User: The target is the ribonuclease VapC from Pseudomonadota, or possibly one domain of it. Where does this nanobody sit on it?

Target: MILVDTNVWSEAFRPRPDEGVRAWAAANADGMWLSTIVIGELLSGVALMPHGKRREAITAGYDELIASYGTRIAAFDLDAARRYGEVLAFLEAAGRNPGTADAQIAATALARGMALATRNIRDFKGLGLTLIDPWQG

Starting nanobody: DVQLVESGGGLVQPGGSLRLSCAASGRTDSSYNMGWFRQAPGKEREFIGAIDYLFGIKYYALSEKGRFTISRDNSKNTLYLQMNSLRPEDTAVYYCAASRDLFFDSEEFDYWGQGTLVTVSS

Folding the sequences together gives this model.
């Protein structure tokens, strides 16, 4: 089971999306999970867009994505919240500051025993997570 | 360059269903986002929906949600549009389009098919 970070989902909107990420996503589709923190980041990004066709279409796309993932959505729940304190303490001791959302996503993955797919491998090293960089294959 | 060929258009009764296909050929490396547009007589080309290359997320114009479904078969490089509950107002030429970047406006797509006519009439 692989929790997928916001930056992996957002690759779809980058110019010339990475083919390695596509191949990775196709190979791992059945094991991929959404985080409620990731959903919040995706929806907040589109909510801040100007009104128009692009905002409308992306909103509908994210609603479809959320609906299709149904039972494969990992909440930032009490168990994740307990892990979050450990994650913050480790990151502060290591002199890292990857941001609140990233720490909450990592805590969710730890609480659930999931791997984390992200571009920002260096931000999460040493936390006891299995880390996957879809860009590196 | 990518070539796009639509098929499956025709005459259908109101309330009916129709499935359009768009076959992609040429330089069809898997980097293209694909979408459907339509153009009714005397109107501008209208976005229906698109599917992104990376995750297959489906993006619909709000007005078409629930009646039309987009899907893609990557093994055949084919995009589909399933149209249900068709109305006379759906009469238009339907176009398949492709672009490297994910866009929702017709001016921003790089490649276009020739179109397939759908006529919905009682």
């Amino acid at each position: 089971m692989i929790l997928v970070d916001t930056n992996v989902w957002s690759e779809a909107f980058r110019p010339r999306p990475d083919e390695g990420v596509r191949a990775w996503a196709a190979a791992n589709a059945d094991g991929m999970w959404l985080s409620t923190i990731v959903i919040g980041e995706l929806l907040s990004g589109v909510a801040l867009m100007p009104h128009g066709k692009r905002r409308e279409a992306i909103t509908a796309g994210y609603d479809e994505l959320i609906a299709s993932y149904g039972t494969r959505i990992a909440a930032f729940d009490l168990d994740a919240a307990r892990r979050y304190g450990e994650v913050l303490a480790f990151l502060e001791a290591a002199g890292r500051n990857p941001g609140t959302a990233d720490a909450q996503i990592a805590a969710t993955a730890l609480a659930r025993g999931m791997a984390l797919a992200t571009r920002n491998i260096r931000d999460f090293k040493g936390l006891g997570l299995t880390l996957i960089d879809p860009w590196q294959g | 360059d990518v070539q796009l060929v639509e098929s499956g258009g025709g005459l259908v009764q109101p309330g009916g269903s129709l499935r359009l296909s768009c076959a992609a050929s040429g330089r069809t490396d898997s980097s293209y986002n694909m979408g459907w547009f339509r153009q009714a007589p005397g109107k501008e080309r209208e976005f229906i929906g698109a599917i992104d290359y990376l995750f297959g997320i489906k993006y619909y114009a709000l007005s078409e949600k629930g009646r039309f479904t987009i899907s893609r078969d990557n093994s055949k490089n084919t995009l589909y549009l399933q149209m249900n509950s068709l109305r006379p107002e759906d009469t238009a030429v339907y176009y398949c389009a492709a672009s490297r970047d994910l866009f929702f406006d017709s001016e921003e797509f790089d490649y276009w098919g020739q179109g397939t006519l759908v006529t919905v009439s009682s």

Expert: On a mostly helical surface that includes target Trp9, Ala12, Phe13 and a stretch from Arg54 to Leu65, along with the loop carrying Arg16. All structures and binding effects here are computed, not measured. Numbering is sequential along each chain, with no antibody scheme.

User: The first round makes two swaps in the binder, S30D and R100H. Ser30 in CDR1 grazes target Arg22, and Arg100 in CDR3 lies near target Arg16. What happens?

Expert: Predicted affinity is higher, making this the incumbent, the best design so far and the base for further swaps. Asp30 forms a salt bridge with target Arg16, which His100 packs against and hydrogen-bonds to. Binder Tyr53 gains a hydrogen bond to target Arg22. Replacing charge repulsion with attraction probably helps, though neither swap is isolated.

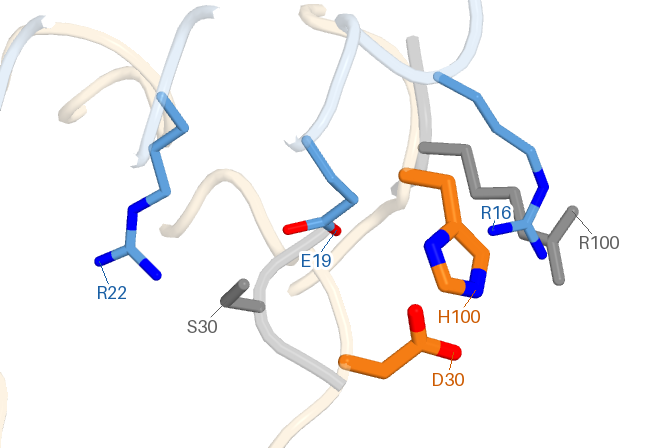
S30D and R100H near target Arg16, Glu19 and Arg22, with old side chains gray, new ones orange and target residues blue. Throughout, dashed lines are the polar contacts of just the one model drawn; the text follows the consensus of the predictions, so the two can differ.

User: What about L54G with L102R? Leu54 in CDR2 rests on target Glu11, Ala12, Pro17, Val21 and Arg22, and Leu102 in CDR3 on target Phe13.

Expert: Predicted affinity is far lower, and no reliable pose emerges. Glycine removes a nonpolar side chain and arginine puts charge into a nonpolar contact, so either could be responsible.

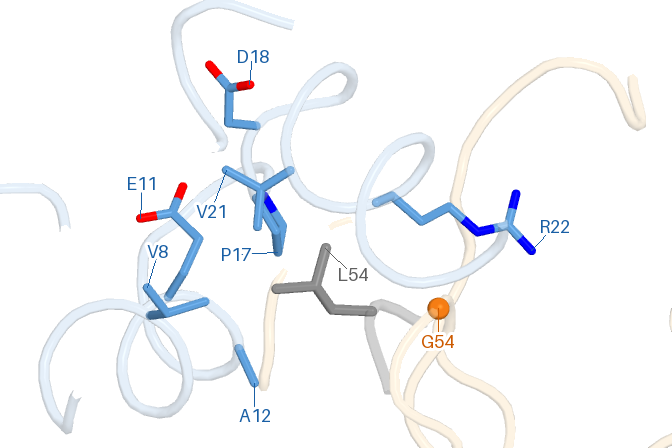
L54G laid onto the earlier pose, among target Glu11, Ala12, Pro17 and Arg22.

User: And Y53S? Tyr53 in CDR2 hydrogen-bonds to target Glu19 and Arg22 and leans on that arginine.

Expert: This becomes the incumbent, with higher predicted affinity. Ser53 only brushes target Arg22. The Asp30 salt bridge and His100 hydrogen bond to target Arg16 disappear, as does Leu54's contact with target Val21. These losses do not explain the gain.

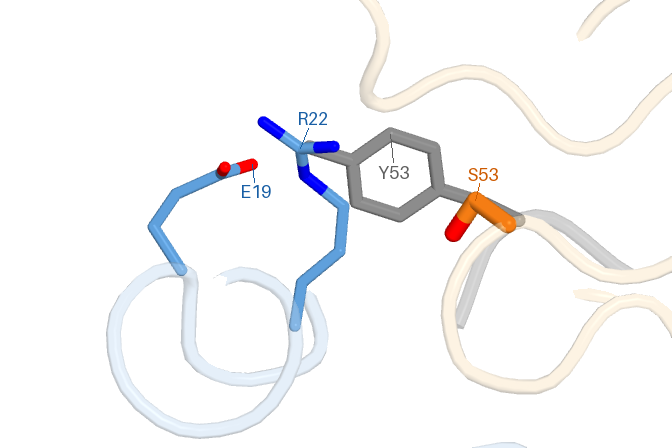
Y53S beside target Glu19 and Arg22.

User: How do D52W and F55L fare in CDR2? Asp52 skims target Ala12, while Phe55 lies against target Val8, Trp9, Ala12, Ala25 and Met32.

Expert: They give much lower predicted affinity, and the binder cannot be placed with confidence. Tryptophan may crowd the interface, leucine may underfill the hydrophobic patch, or both.

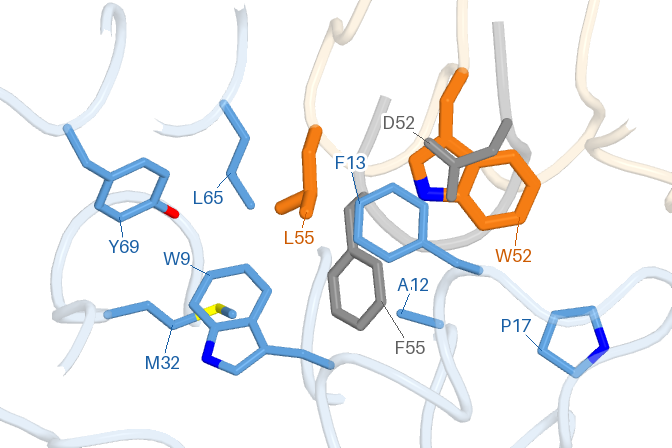
D52W and F55L with target Trp9, Ala12, Phe13 and Met32.

User: What does D30S do alone? Binder Asp30 now just grazes target Arg22.

Expert: Predicted affinity is about the same, so the incumbent keeps Asp30. Serine makes the same faint contact, suggesting that the charge matters little in this design.

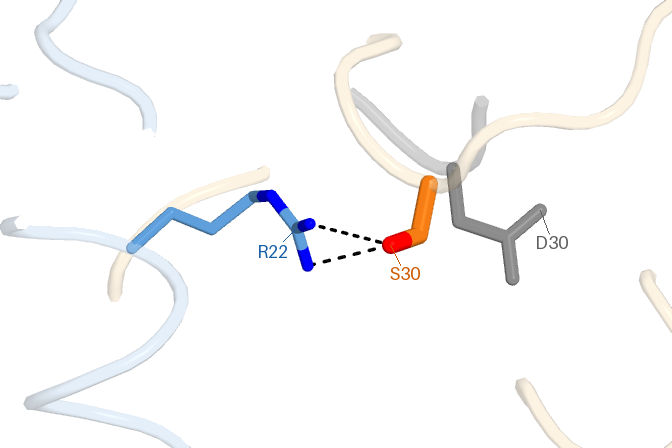
D30S next to target Arg22.

User: And L102F, where the binder's leucine meets target Phe13?

Expert: Predicted affinity is far lower, with no dependable pose. This swap stands alone, so hydrophobicity is apparently not enough here; the larger, rigid ring probably fits poorly.

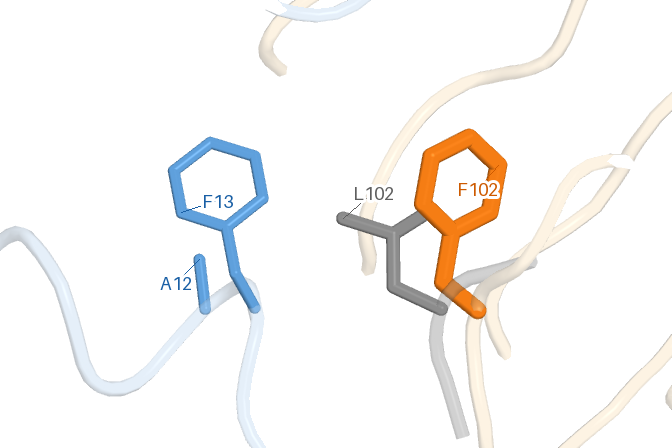
L102F beside target Ala12 and Phe13.

User: Suppose D30S comes with F103T. Asp30 brushes target Arg22, and Phe103 in CDR3 has no lasting target contact.

Expert: Predicted affinity is higher, and both swaps enter the incumbent. Neither new residue touches the target consistently, and binder Asp101 loses its packing against target Pro15. Since D30S alone is neutral, F103T probably supplies the gain, alone or in combination. The contacts do not show how.

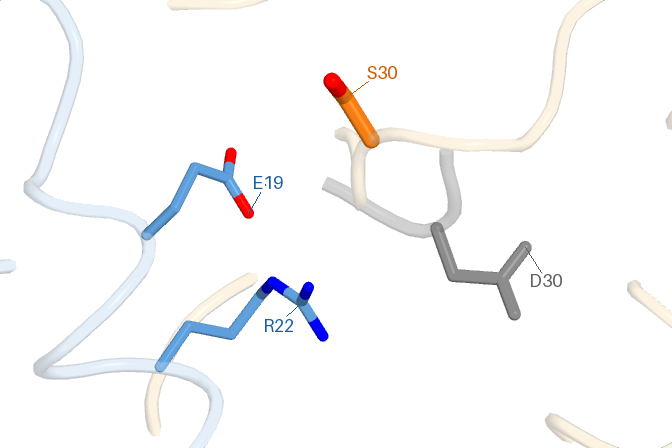
D30S near target Glu19 and Arg22.

User: What of F55V with F104T? Phe55 covers the patch around target Trp9, and Phe104 in CDR3 meets target Phe13, Arg54, Ala57 and Ile58.

Expert: The pair has much lower predicted affinity and no trustworthy pose. Both swaps trade a ring for a short, branched side chain, which likely sacrifices packing, but their shares are unknown.

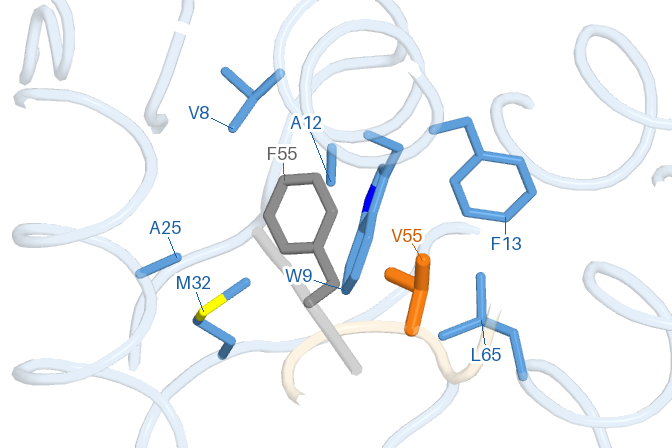
F55V among target Val8, Trp9, Ala12, Ala25 and Met32.

User: How about S30N and I57F? Ser30 has no stable contact, while Ile57 in CDR2 sits against target Gly61 and Leu65.

Expert: Predicted affinity comes out far lower. Asn30 grazes target Arg22, and Phe57 keeps target Leu65 but exchanges Gly61 for Trp9. Binder Asp101 regains target Pro15, while binder Tyr60 and Phe104 lose target Glu64 and Phe13, respectively. The bulkier ring may unsettle nearby packing, though S30N could contribute.

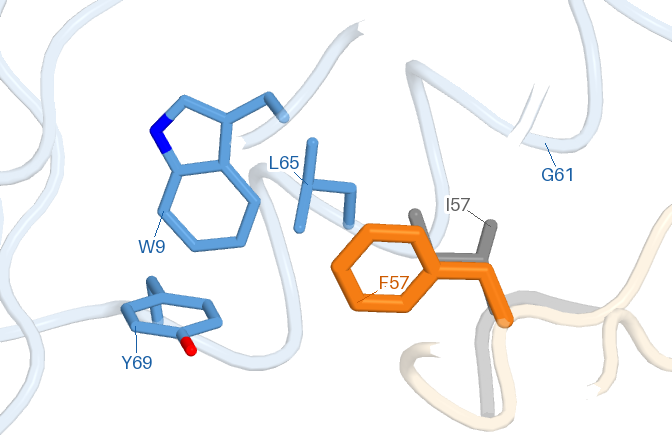
I57F with target Trp9, Gly61, Leu65 and Tyr69.

User: And L102V with F104M? Both old residues touch target Phe13, and Phe104 also reaches target Arg54, Ala57 and Ile58.

Expert: This round yields much lower predicted affinity. Val102 contacts target Phe13 and Ala57 and makes a backbone hydrogen bond to Arg54, while Met104 lies against target Lys53, Glu56 and Ala57. Binder Tyr59 picks up target Ala60 but loses Phe13, Ile58 and Gly61. The binder seems to shift, with new contacts that fail to replace the old.

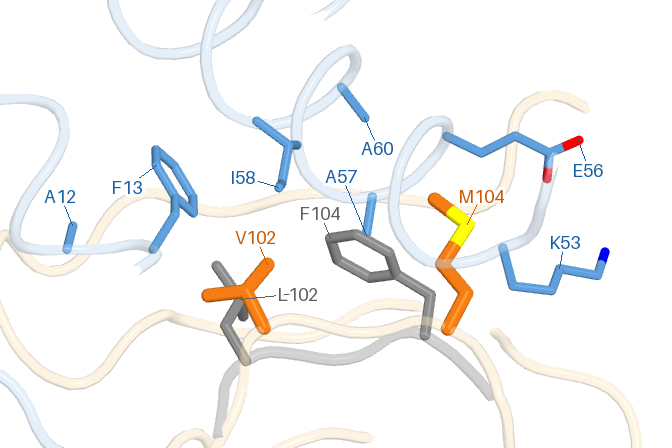
L102V and F104M, with the old binder laid onto the new pose, near target Phe13, Lys53, Glu56 and Ala57.

User: What happens with F55L and K58T? Phe55 occupies the patch around target Trp9, and Lys58 in CDR2 skims target Ala60, Gly61 and Glu64.

Expert: Predicted affinity is far lower, and the placement is uncertain. F55L now appears in two such pairs, hinting that leucine cannot replace the ring, although neither pair isolates it.

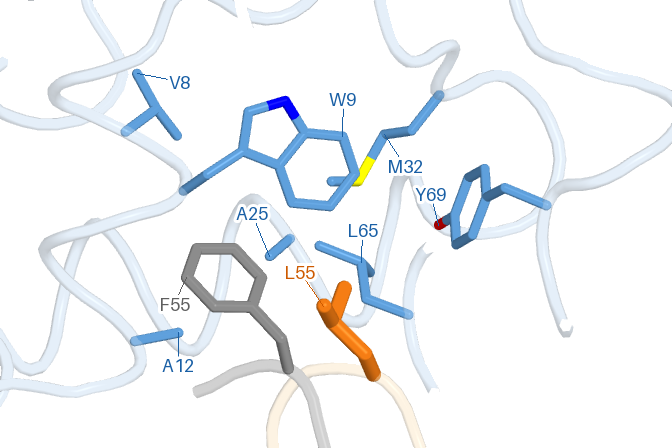
F55L among target Val8, Trp9, Ala12, Ala25 and Met32.

User: And L54V with K58R? Leu54 contacts target Glu11, Ala12, Pro17 and Arg22; Lys58 lightly meets target Ala60, Gly61 and Glu64.

Expert: The incumbent stays, as predicted affinity is essentially unchanged. Val54 keeps only target Ala12 and Pro17, while Arg58 forms a salt bridge with target Glu64. Binder Asp52 and Asp101 gain packing against target Ala12 and Pro15, respectively, and Phe104 loses target Phe13. Gains and losses may cancel, or both swaps may matter little.

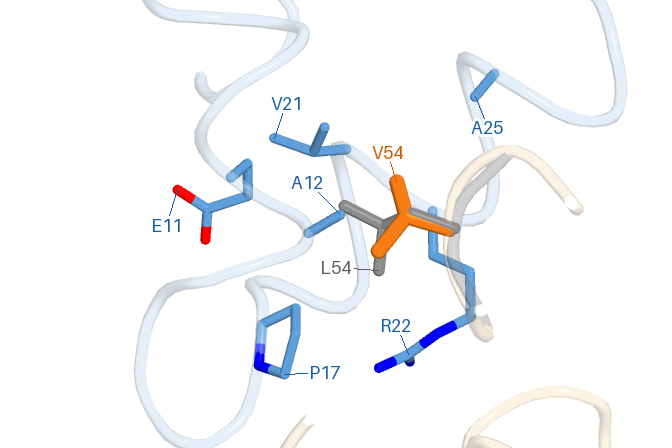
L54V near target Glu11, Ala12, Pro17 and Arg22.

User: What about F55I and Y59W? Phe55 sits on the target's Trp9 patch, and Tyr59 in CDR2 on target Phe13, Ala57, Ile58 and Gly61.

Expert: Much lower predicted affinity results, without a reliable pose. Isoleucine may cover the patch poorly, and tryptophan may be too large against the target helix; the effects cannot be separated.

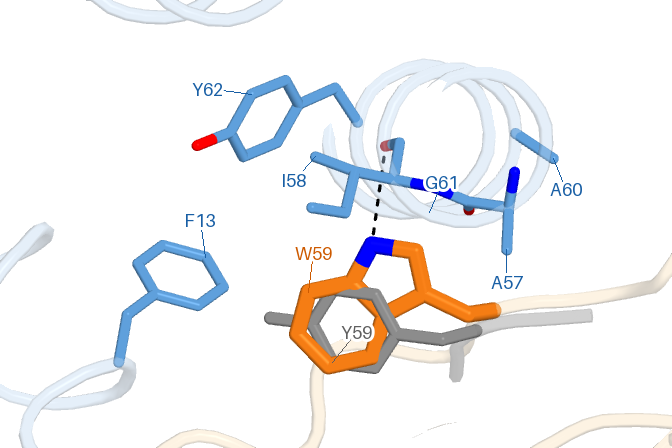
Y59W beside target Phe13, Ala57, Ile58 and Gly61.

User: How do K58P and L102F do? Lys58 brushes target Ala60, Gly61 and Glu64, and Leu102 rests on target Phe13.

Expert: Predicted affinity is far lower. Pro58 just reaches target Glu64. Phe102 contacts target Phe13, Ala57 and Ile58, the very residues that binder Tyr59 loses. The new ring may displace the tyrosine, which fits the result for L102F alone, and proline may also strain the backbone.

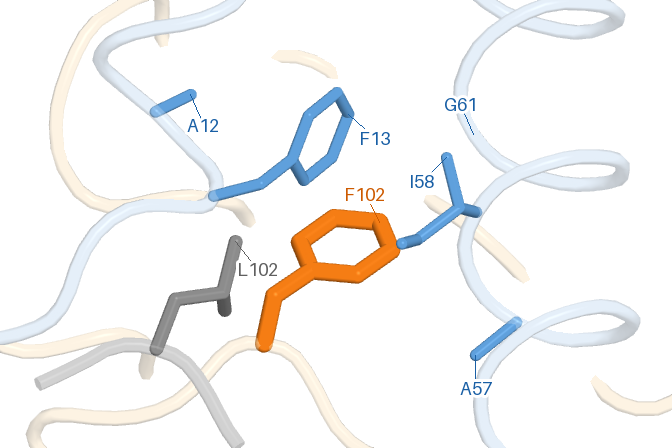
L102F with target Phe13, Ala57 and Ile58.

User: And Y59F with H100Y? Tyr59 lies against target Phe13, Ala57, Ile58 and Gly61, while His100 in the incumbent packs against target Arg16 and again hydrogen-bonds to it.

Expert: Predicted affinity hardly moves, so neither swap is kept. Phe59 holds the same contacts, and Tyr100 meets target Arg16 without the hydrogen bond. Binder Ser53 gains a hydrogen bond to target Arg22 and Asp101 regains target Pro15, while binder Leu54 and Phe104 lose target Ala12 and Phe13, respectively. The ring at binder position 59 probably matters more than its hydroxyl.

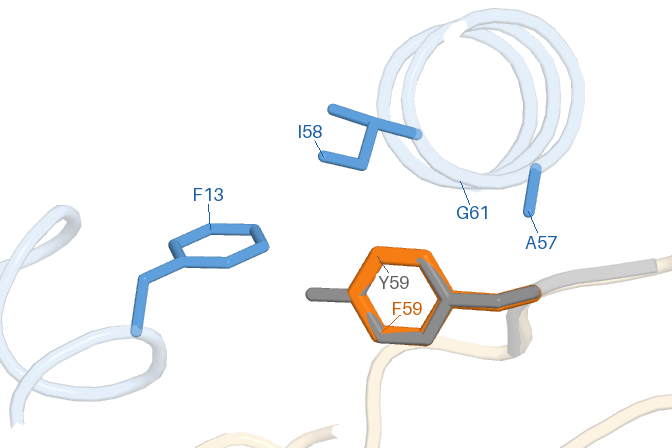
Y59F against target Phe13, Ala57, Ile58 and Gly61.

User: Which design is best overall?

Expert: The one carrying Y53S, R100H and F103T, with position 30 back at serine. Its predicted affinity is far higher than that of the start, and its interface is modelled with confidence.

Best design: DVQLVESGGGLVQPGGSLRLSCAASGRTDSSYNMGWFRQAPGKEREFIGAIDSLFGIKYYALSEKGRFTISRDNSKNTLYLQMNSLRPEDTAVYYCAASHDLTFDSEEFDYWGQGTLVTVSS

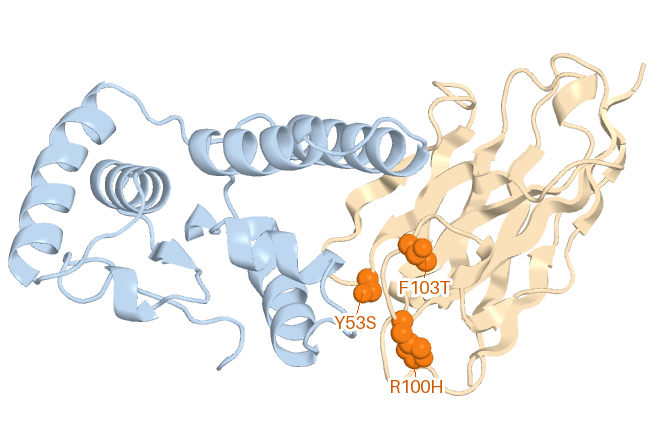
The whole final complex, with the target pale blue, the binder pale orange and side chains that differ from the start as orange spheres.

User: So what does this target want from a binder?

Expert: The predictions favor a closely fitted hydrophobic core. From CDR2, Phe55 covers the patch around target Trp9, Leu54 meets target Ala12 and Pro17, and Ile57 lies on target Gly61 and Leu65. Tyrosine or phenylalanine at binder position 59 joins Leu102 and Phe104 of CDR3 around target Phe13 and the neighboring helix.

At the binder's rim, they favor a small serine over tyrosine at 53, and histidine or tyrosine at 100, where arginine would face target Arg16. Threonine at 103 seems preferred despite making no steady contact.

The predictions argue against aliphatic replacements for the binder's Phe55, against losing the ring at 104, and against glycine at 54, charge at 102 or extra bulk at 52, 57, 59 and 102. Only L102F among these is seen alone, so the other warnings, drawn from paired swaps, are less certain.